Side-chain swaps in a minibinder against a putative ATPase

The target is a putative ATPase from Bacilli.

Target sequence: MLNQYTAITTKIRGMRGKLLKKEDYLNLSYLNSEAEIASYLKRHPGYQHVLAHVVENKVTRFELEGLLNSSIYEDYNKLFRFANFKQRKFLQIHAITYEVIVLKKFLRRAFNVADIYQEVGNEFLDFLSRHSRLDLETLQNARTLEQFRESLIESRYYRPLKLLENIQNPTLFDYESALDTYAFTAIWQEKNKLINKKERKTFEKIYGMQFDLLNIVFIYRYKKFYDLPAEQIASLLIPINYRLKPDKIQMLIEAHNQDEFWKIIETTIYAKYVEDFRNQSSLDMFYEKLMDEVIKGREKEAPYSAAAMYAYLHDKEKEVALITRIIEAIHYGRDKARIQQVINQKLG

Starting binder sequence: SKDEEEKEEYLNIYKIFQKIIEGIAEEESDNYQELKEKYEYRLLYLFGFLGLEQLKKVLEKVEDKAKEKGMTMEQVFRDDDEIQDIFFIRF

Modelled complex:
Amino acid sequence: MLNQYTAITTKIRGMRGKLLKKEDYLNLSYLNSEAEIASYLKRHPGYQHVLAHVVENKVTRFELEGLLNSSIYEDYNKLFRFANFKQRKFLQIHAITYEVIVLKKFLRRAFNVADIYQEVGNEFLDFLSRHSRLDLETLQNARTLEQFRESLIESRYYRPLKLLENIQNPTLFDYESALDTYAFTAIWQEKNKLINKKERKTFEKIYGMQFDLLNIVFIYRYKKFYDLPAEQIASLLIPINYRLKPDKIQMLIEAHNQDEFWKIIETTIYAKYVEDFRNQSSLDMFYEKLMDEVIKGREKEAPYSAAAMYAYLHDKEKEVALITRIIEAIHYGRDKARIQQVINQKLG
Amino acid sequence: SKDEEEKEEYLNIYKIFQKIIEGIAEEESDNYQELKEKYEYRLLYLFGFLGLEQLKKVLEKVEDKAKEKGMTMEQVFRDDDEIQDIFFIRF
């Protein structure tokens, strides 16, 4: 038993050794161009493979970002090759999130102006060909919403999208919301079929707390940025209630101000870091702090389990997102002290 | 009619944001299509679920932030963290 888990644990440890350190992020923050960032990453063990063929002075910002995203799928493939049968079940459920990301790229292309062609990158197509039942040829050829929907007729995504036929002129929001809602519910349902009883509680703690915390963030943003009415906010949430019960959700939706909103969070299991973040009004950092704690706790309790694979992929996804944010900030000449402050907050 | 007036006002707000996006994309000819796609898809996303009153408030926030900071609406739309948070969900 221990020997079969040693291979994946050793592989994850090696892969973590190739993640960027805080020093790497600070070094990136001092750079002044995409070419310099590409040069730095091309020399880094974690990214030299995906950037091997890049010509630094010709790479565009968005080409660089696409290659960085492909490194996530390469790492997923590495985990999948080293995973045993049970570990691959977790990876298959987690892959729903990646499938939806790629489907959204095809969907957004269908909403593009008719004469503009945007290719989905080869790294995304390679991921789908290895880990998905999607019909890539028909997806690549779809240029209208009807063609997009029809390309999915044999897939798990068809039924939730078919319901949009009941809406006159479905919007991009309607399609993306349908895909996101399906992804969340499919992950939650598939654990009952594919994750054995011993590991299911760990899976539920990670994804269930994530869904609860995302709903807290969504309620806050819908109230703060859009002044949406309460009934509309309720309809836009993830329809899964792990520990954030419906009465608490309704109280958060109806909160009159930020002080009341944070006081309601204090009555939930998510109270631990409220005092650290309420005065900063940084709900995104509150989310990240709690997620990091949940993942680390589950990884510590079950180091040979799906939690270790989730923790790695989560950290890799965060790394690529932070690099992408640094690239954007450098491209627009944003204040380097502020970029470094963001790095300290994200890594602190 | 009242419905026609609301539809025209809705389209006018959309055109204002399209012009902002076109201005941003035109400044960076090497990235024109990617920038246009990045921002237009977000715009289409928001216009898919916000009503006219919410869209007026969003435009007002952009205008007020530009005036407050002495920046153009393009600069605010592209560079201001609060305005970016309106148009980009980071999760």

All structures and outcomes here come from computation, and none has been measured by experiment.

Could you tell me whether Y41E+Y45I+F91T weakens or strengthens the starting binder's grip? It weakens the predicted grip greatly. Before the swaps, binder Y41 lies against target R108 and L172 and hydrogen-bonds to the R108 backbone, binder Y45 rests on target F173 and E176, and binder F91 grazes target L214. The variant cannot be placed reliably on the target. Losing two aromatic rings from helix 2 is a plausible cause, though no swap is isolated. The starting design remains the current lead.

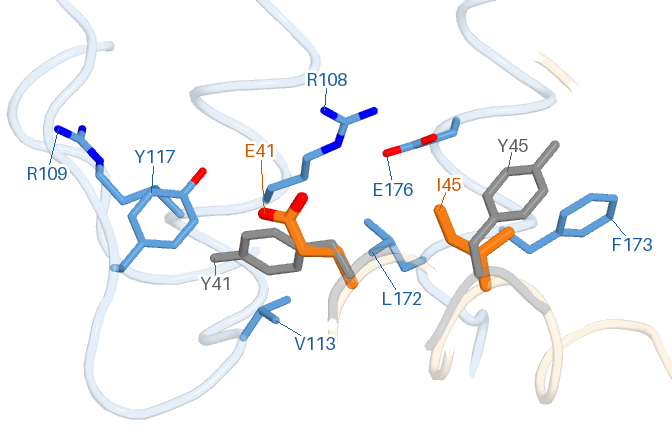
Y41E and Y45I near target R108, L172, F173 and E176, with old side chains gray, new ones orange and target residues blue. Only one of the repeated predictions is pictured each time, with dashes for its possible hydrogen bonds; some don't hold up in repeat predictions, and the text doesn't count them.

Is I89P, in your view, a gain or a loss for binding? A predicted gain. In the binder's tail loop, isoleucine only brushes target R221, whereas proline settles against it, perhaps because its ring restricts the backbone. Binder Q54 also gains a hydrogen bond to the backbone of target D227. This variant becomes the current lead.

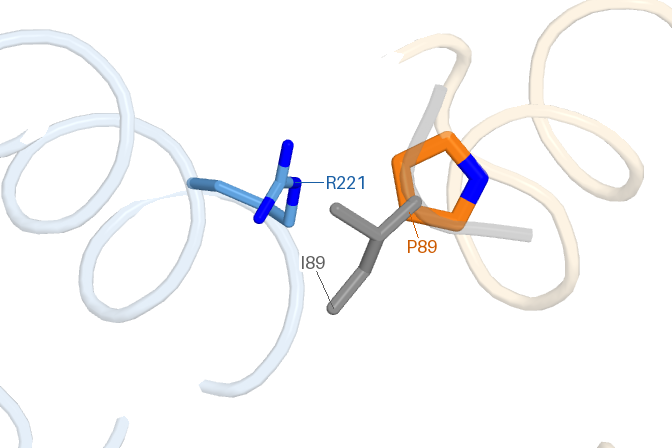
I89P beside target R221.

Could you say whether E34D+D85N+F91E is a favourable change? No, it is predicted to be strongly unfavourable. Binder D34 still meets target F62, and binder N85 keeps target F225 while adding hydrogen bonds to R221. But binder residue 91 lets go of target V217 and D284, and binder E28 loses its hydrogen bond to target Y332. A carboxylate probably fits poorly beside valine and aspartate, although the blame may be shared.

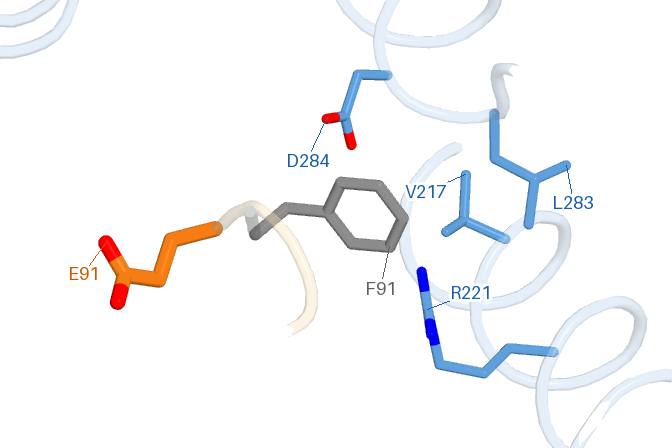
F91E near target V217 and D284.

Does L44E weaken or strengthen the grip? It weakens it, by prediction. On helix 2, the leucine touches target F111 and L172, while glutamate keeps only L172. Binder Y41 also slips from target V113, and binder D85 from target F225. The cost in this design may reflect these losses together, and leucine stays.

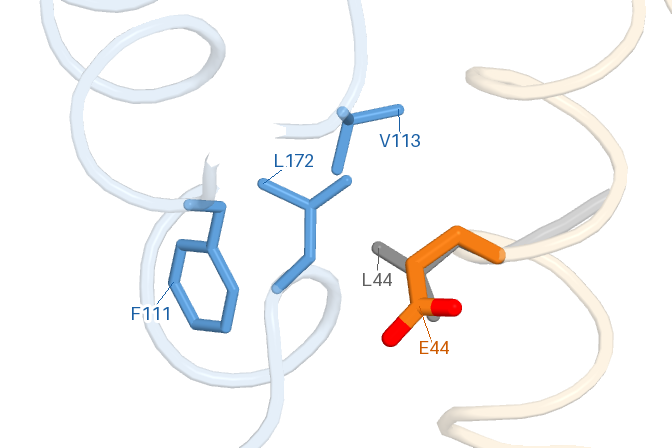
L44E near target F111, V113 and L172.

Would you call G48W+P89E+R90D a gain or a loss? A large predicted loss. In the current lead, binder G48 skims target T171 and F173, binder P89 rests on target R221, and binder R90 sits near the like charge of target R325. No dependable arrangement emerges for the variant. Tryptophan may be too bulky for the glycine's place on helix 2, but the two new acids in the tail could matter too.

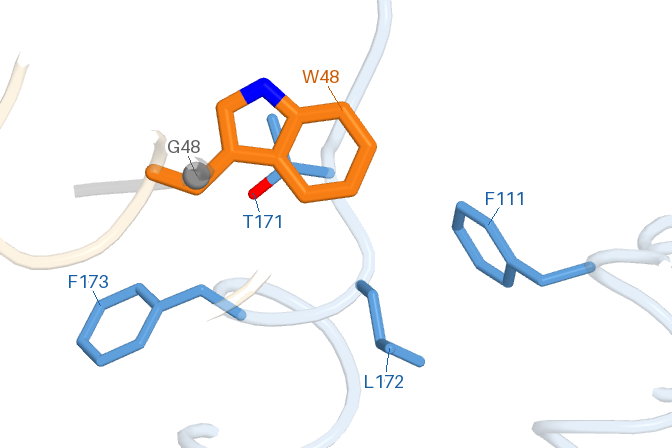
G48W laid onto the earlier design's pose, near target T171, L172 and F173.

Is F91L favourable for binding? Yes, it is predicted to be favourable. At the binder's tip, leucine keeps the phenylalanine's contacts with target V217 and D284 and adds Y287, suggesting that a smaller, branched hydrophobe fits here better. Binder Y41 also gains a hydrogen bond to target R108. F91L joins I89P in the current lead.

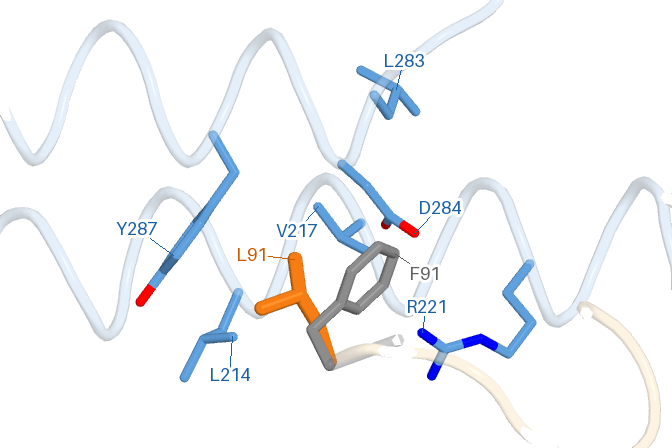
F91L among target V217, D284 and Y287.

Would you expect E37Q to loosen or tighten the hold? It loosens the modelled hold. Removing this charge from helix 2 trades contact with target I116 for A114. Binder K61 gains a hydrogen bond to the backbone of target K224, while binder E28 loses one to target Y332. These exchanges do not clearly explain the decline, and the variant is set aside.

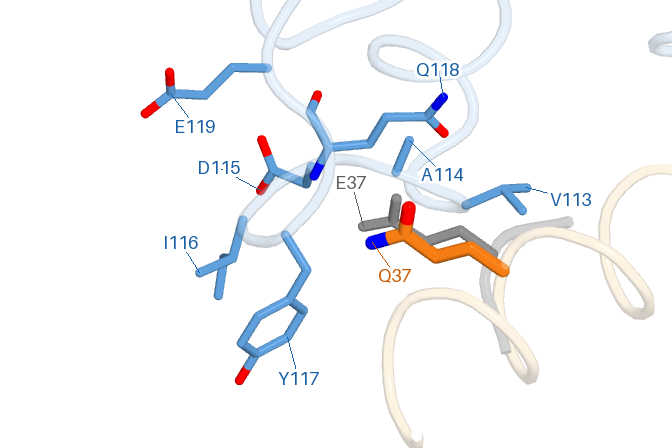
E37Q beside target A114 and I116.

Is E34R a gain or a loss, would you say? Seemingly neither, a predicted wash. Arginine on helix 2 keeps target F62 and adds contact and a backbone hydrogen bond with Y117. Binder E28 gains a salt bridge to target R61, but binder L44 loses target L172, so the changes may cancel. The current lead stands.

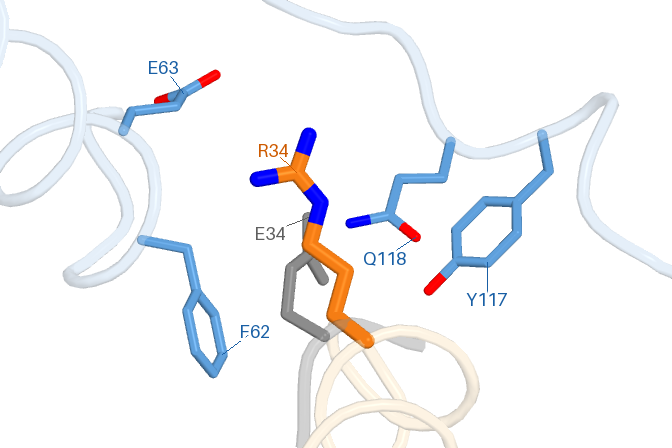
E34R near target F62 and Y117.

May I ask whether E28L+L35N+E37R is favourable? No, the prediction is strongly unfavourable. Beforehand, binder E28 hydrogen-bonds to target H331 and Y332, binder L35 covers target F62, and binder E37 touches target I116. None of the replacements holds a lasting contact, the binder shifts, and its Y41 loses hydrogen bonds to target R108 and E176. Making a polar contact greasy and a greasy one polar may both contribute.

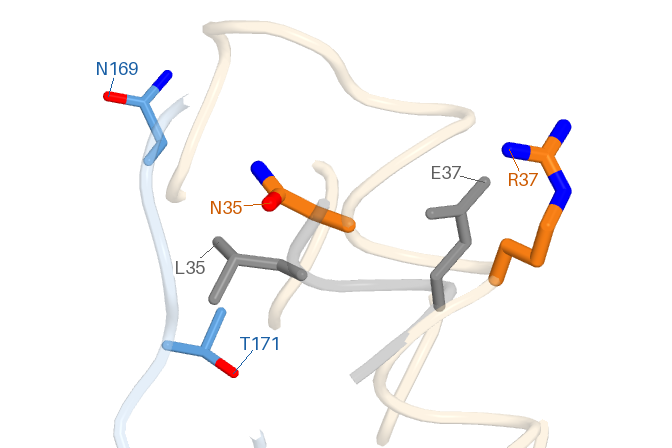
E37R and L35N near target N169 and T171, with the old binder laid onto the new pose.

Will E53K weaken or strengthen the grip? Neither, as the predicted grip is essentially unchanged. The glutamate on helix 3 has no lasting partner, and lysine only grazes target D227, so the position is probably too peripheral for charge reversal to matter. The swap is not kept.

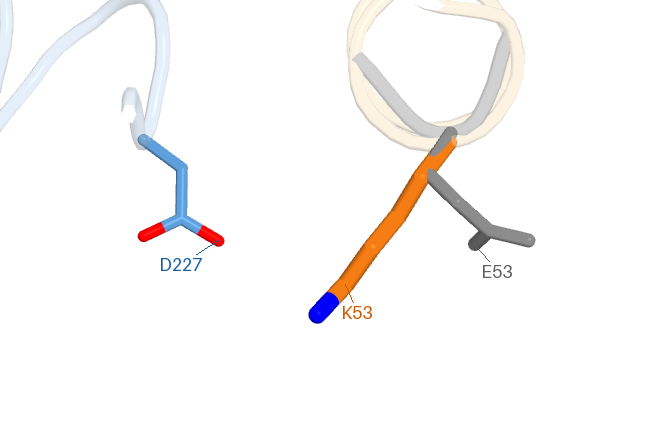
E53K near target D227.

Would you judge E34K a gain or a loss? A wash, as computed. Lysine lies against target F62 as glutamate does. Binder E28 gains the salt bridge to target R61, while binder Q54 loses target L228. Every side chain tried at binder position 34 touches target F62, suggesting that this contact depends little on charge. The current lead is unchanged.

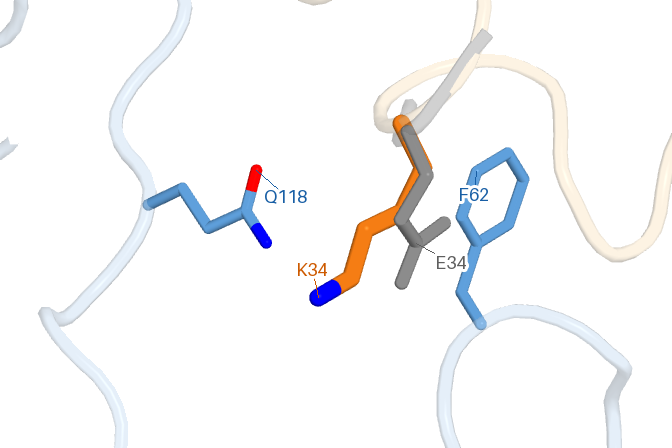
E34K near target F62 and Q118.

Could you say whether E28H+E40D+E82K favours binding? No, it is modelled as highly unfavourable. Binder residue 28 gives up its hydrogen bonds to target H331 and Y332, and binder residue 40 its faint touch on target V113. Binder residue 82 leaves target F225 for a salt bridge with target E65. That bridge belongs to a different docking arrangement, and no single swap can be blamed.

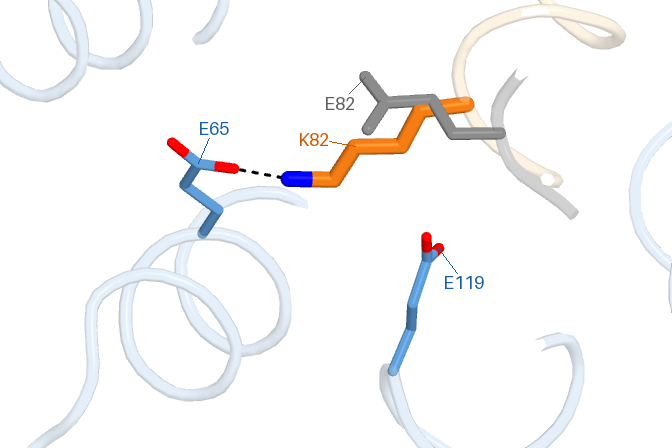
E82K near target E65 and E119, with the old binder laid onto the new pose.

Does Y41D strengthen the hold or weaken it? It sharply weakens the predicted hold. Tyrosine lies against target R108, L172 and E176 and hydrogen-bonds to both charged residues, whereas aspartate finds no stable partner. Binder N31 and L35 also lose target F62, and binder L44 loses target F111. This lone swap suggests that the tyrosine's ring and hydroxyl anchor much of helix 2.

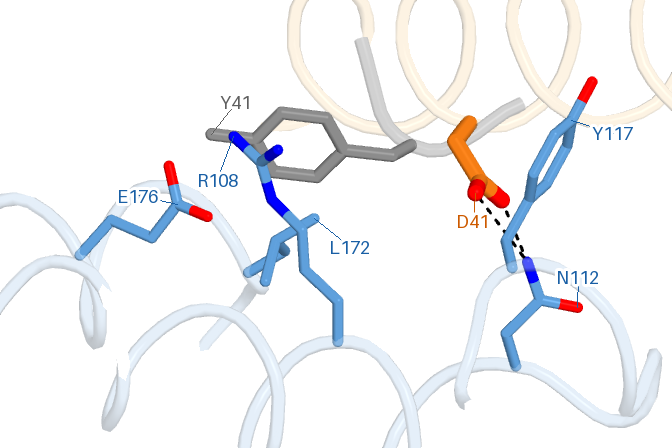
Y41D near target R108, L172 and E176.

In your view, is E34R+E37Q+F88S a gain or a loss? A predicted gain. Binder R34 keeps target F62. Binder Q37 leaves target I116 for V113 and A114, and hydrogen-bonds to the backbone of target A114 and D115, a role that suits an amide. Binder S88 brushes target R221, where phenylalanine had no lasting contact. Elsewhere, binder E28 gains the bridge to target R61, while binder E82 loses target F225.

Alone, E34R is neutral and E37Q harmful, so the benefit may come from the combination or from F88S, which is not tested separately. All three enter the current lead.

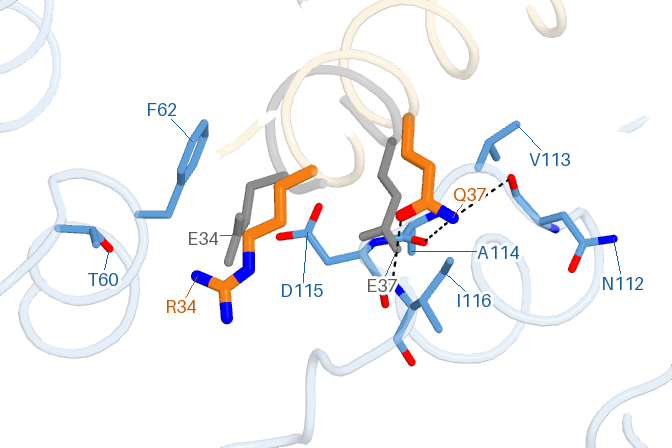
E37Q and E34R near target F62, V113, A114 and D115.

Is L44E favourable on this new background? It is predicted to be neutral. Glutamate again keeps target L172 and loses F111, but the earlier losses elsewhere do not recur, and binder L91 gains target D180 and F184. The leucine's value apparently depends on the surrounding design. The swap is not adopted.

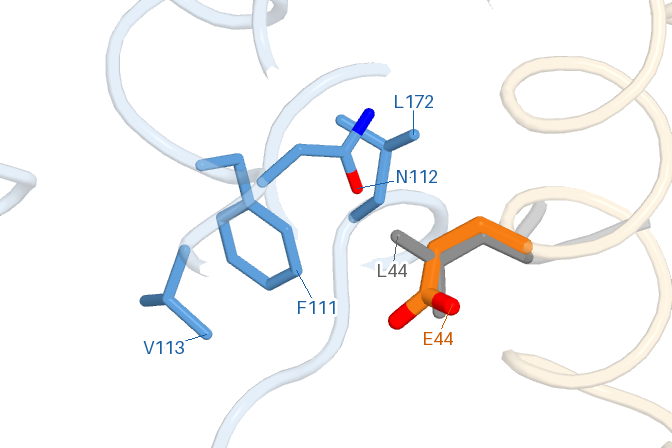
L44E beside target F111 and L172.

Could you tell me whether R78Y weakens or strengthens the grip? It weakens the computed grip. Arginine on helix 4 rests on target Y332 and makes a backbone hydrogen bond with R334. Tyrosine touches both but lacks that bond, and binder E28 loses its bridge to target R61 and its packing against H331. These losses may outweigh new packing by binder L35 and L91, and arginine stays.

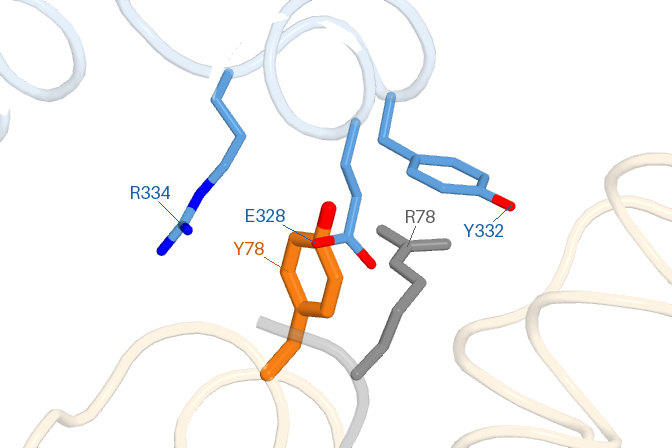
R78Y near target Y332 and R334.

Would you count L46K as a gain or a loss? Neither, by prediction. Like leucine, lysine on helix 2 lies against target Y226, and it adds a hydrogen bond there. However, its charge approaches target R221, and binder K61 loses its hydrogen bonds to the backbone of target K224 and F225. The effects seem to balance, and leucine is retained.

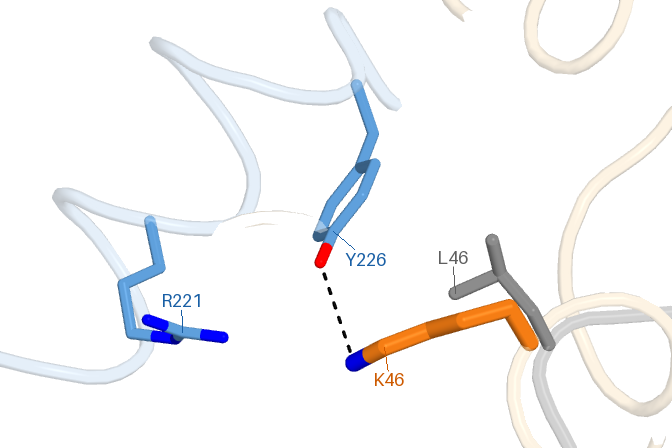
L46K near target R221 and Y226.

The best design overall carries E34R+E37Q+F88S+I89P+F91L and is predicted to bind far better than the start.

Final binder sequence: SKDEEEKEEYLNIYKIFQKIIEGIAEEESDNYQRLKQKYEYRLLYLFGFLGLEQLKKVLEKVEDKAKEKGMTMEQVFRDDDEIQDIFSPRL

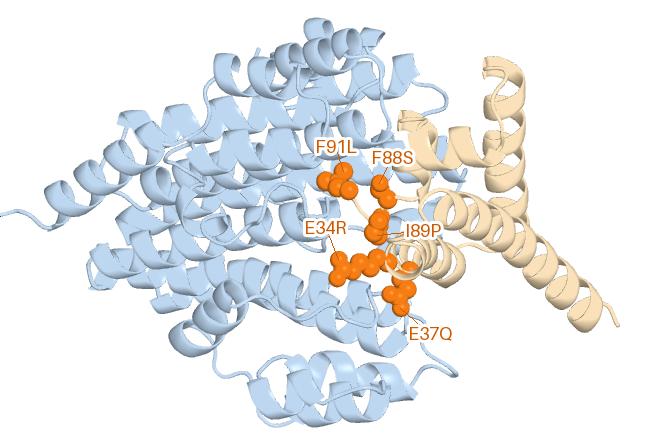
The final complex, with the target pale blue, the binder pale orange and side chains that differ from the start as orange spheres.

What, then, does this target want? The predictions favour an aromatic core on binder helix 2: above all Y41 against target R108, L172 and E176, with binder Y45 and F49 on target F173. In the binder's tail, they favour proline at 89 against target R221 and leucine at 91 beside target V217. Around these sit polar contacts: binder E28 with target R61, H331 and Y332, binder R78 with target Y332 and R334, and binder Q37 with the target backbone at A114 and D115, though Q37 is favoured only alongside binder R34 and S88.

Binder positions 34, 46 and 53 tolerate a positive charge, and leucine is the safer choice at 44. The predictions disfavour aspartate at 41 and tyrosine at 78. Less certainly, because those swaps come in groups, they also argue against replacing binder E28, adding bulk at 48 or placing acids in the tail.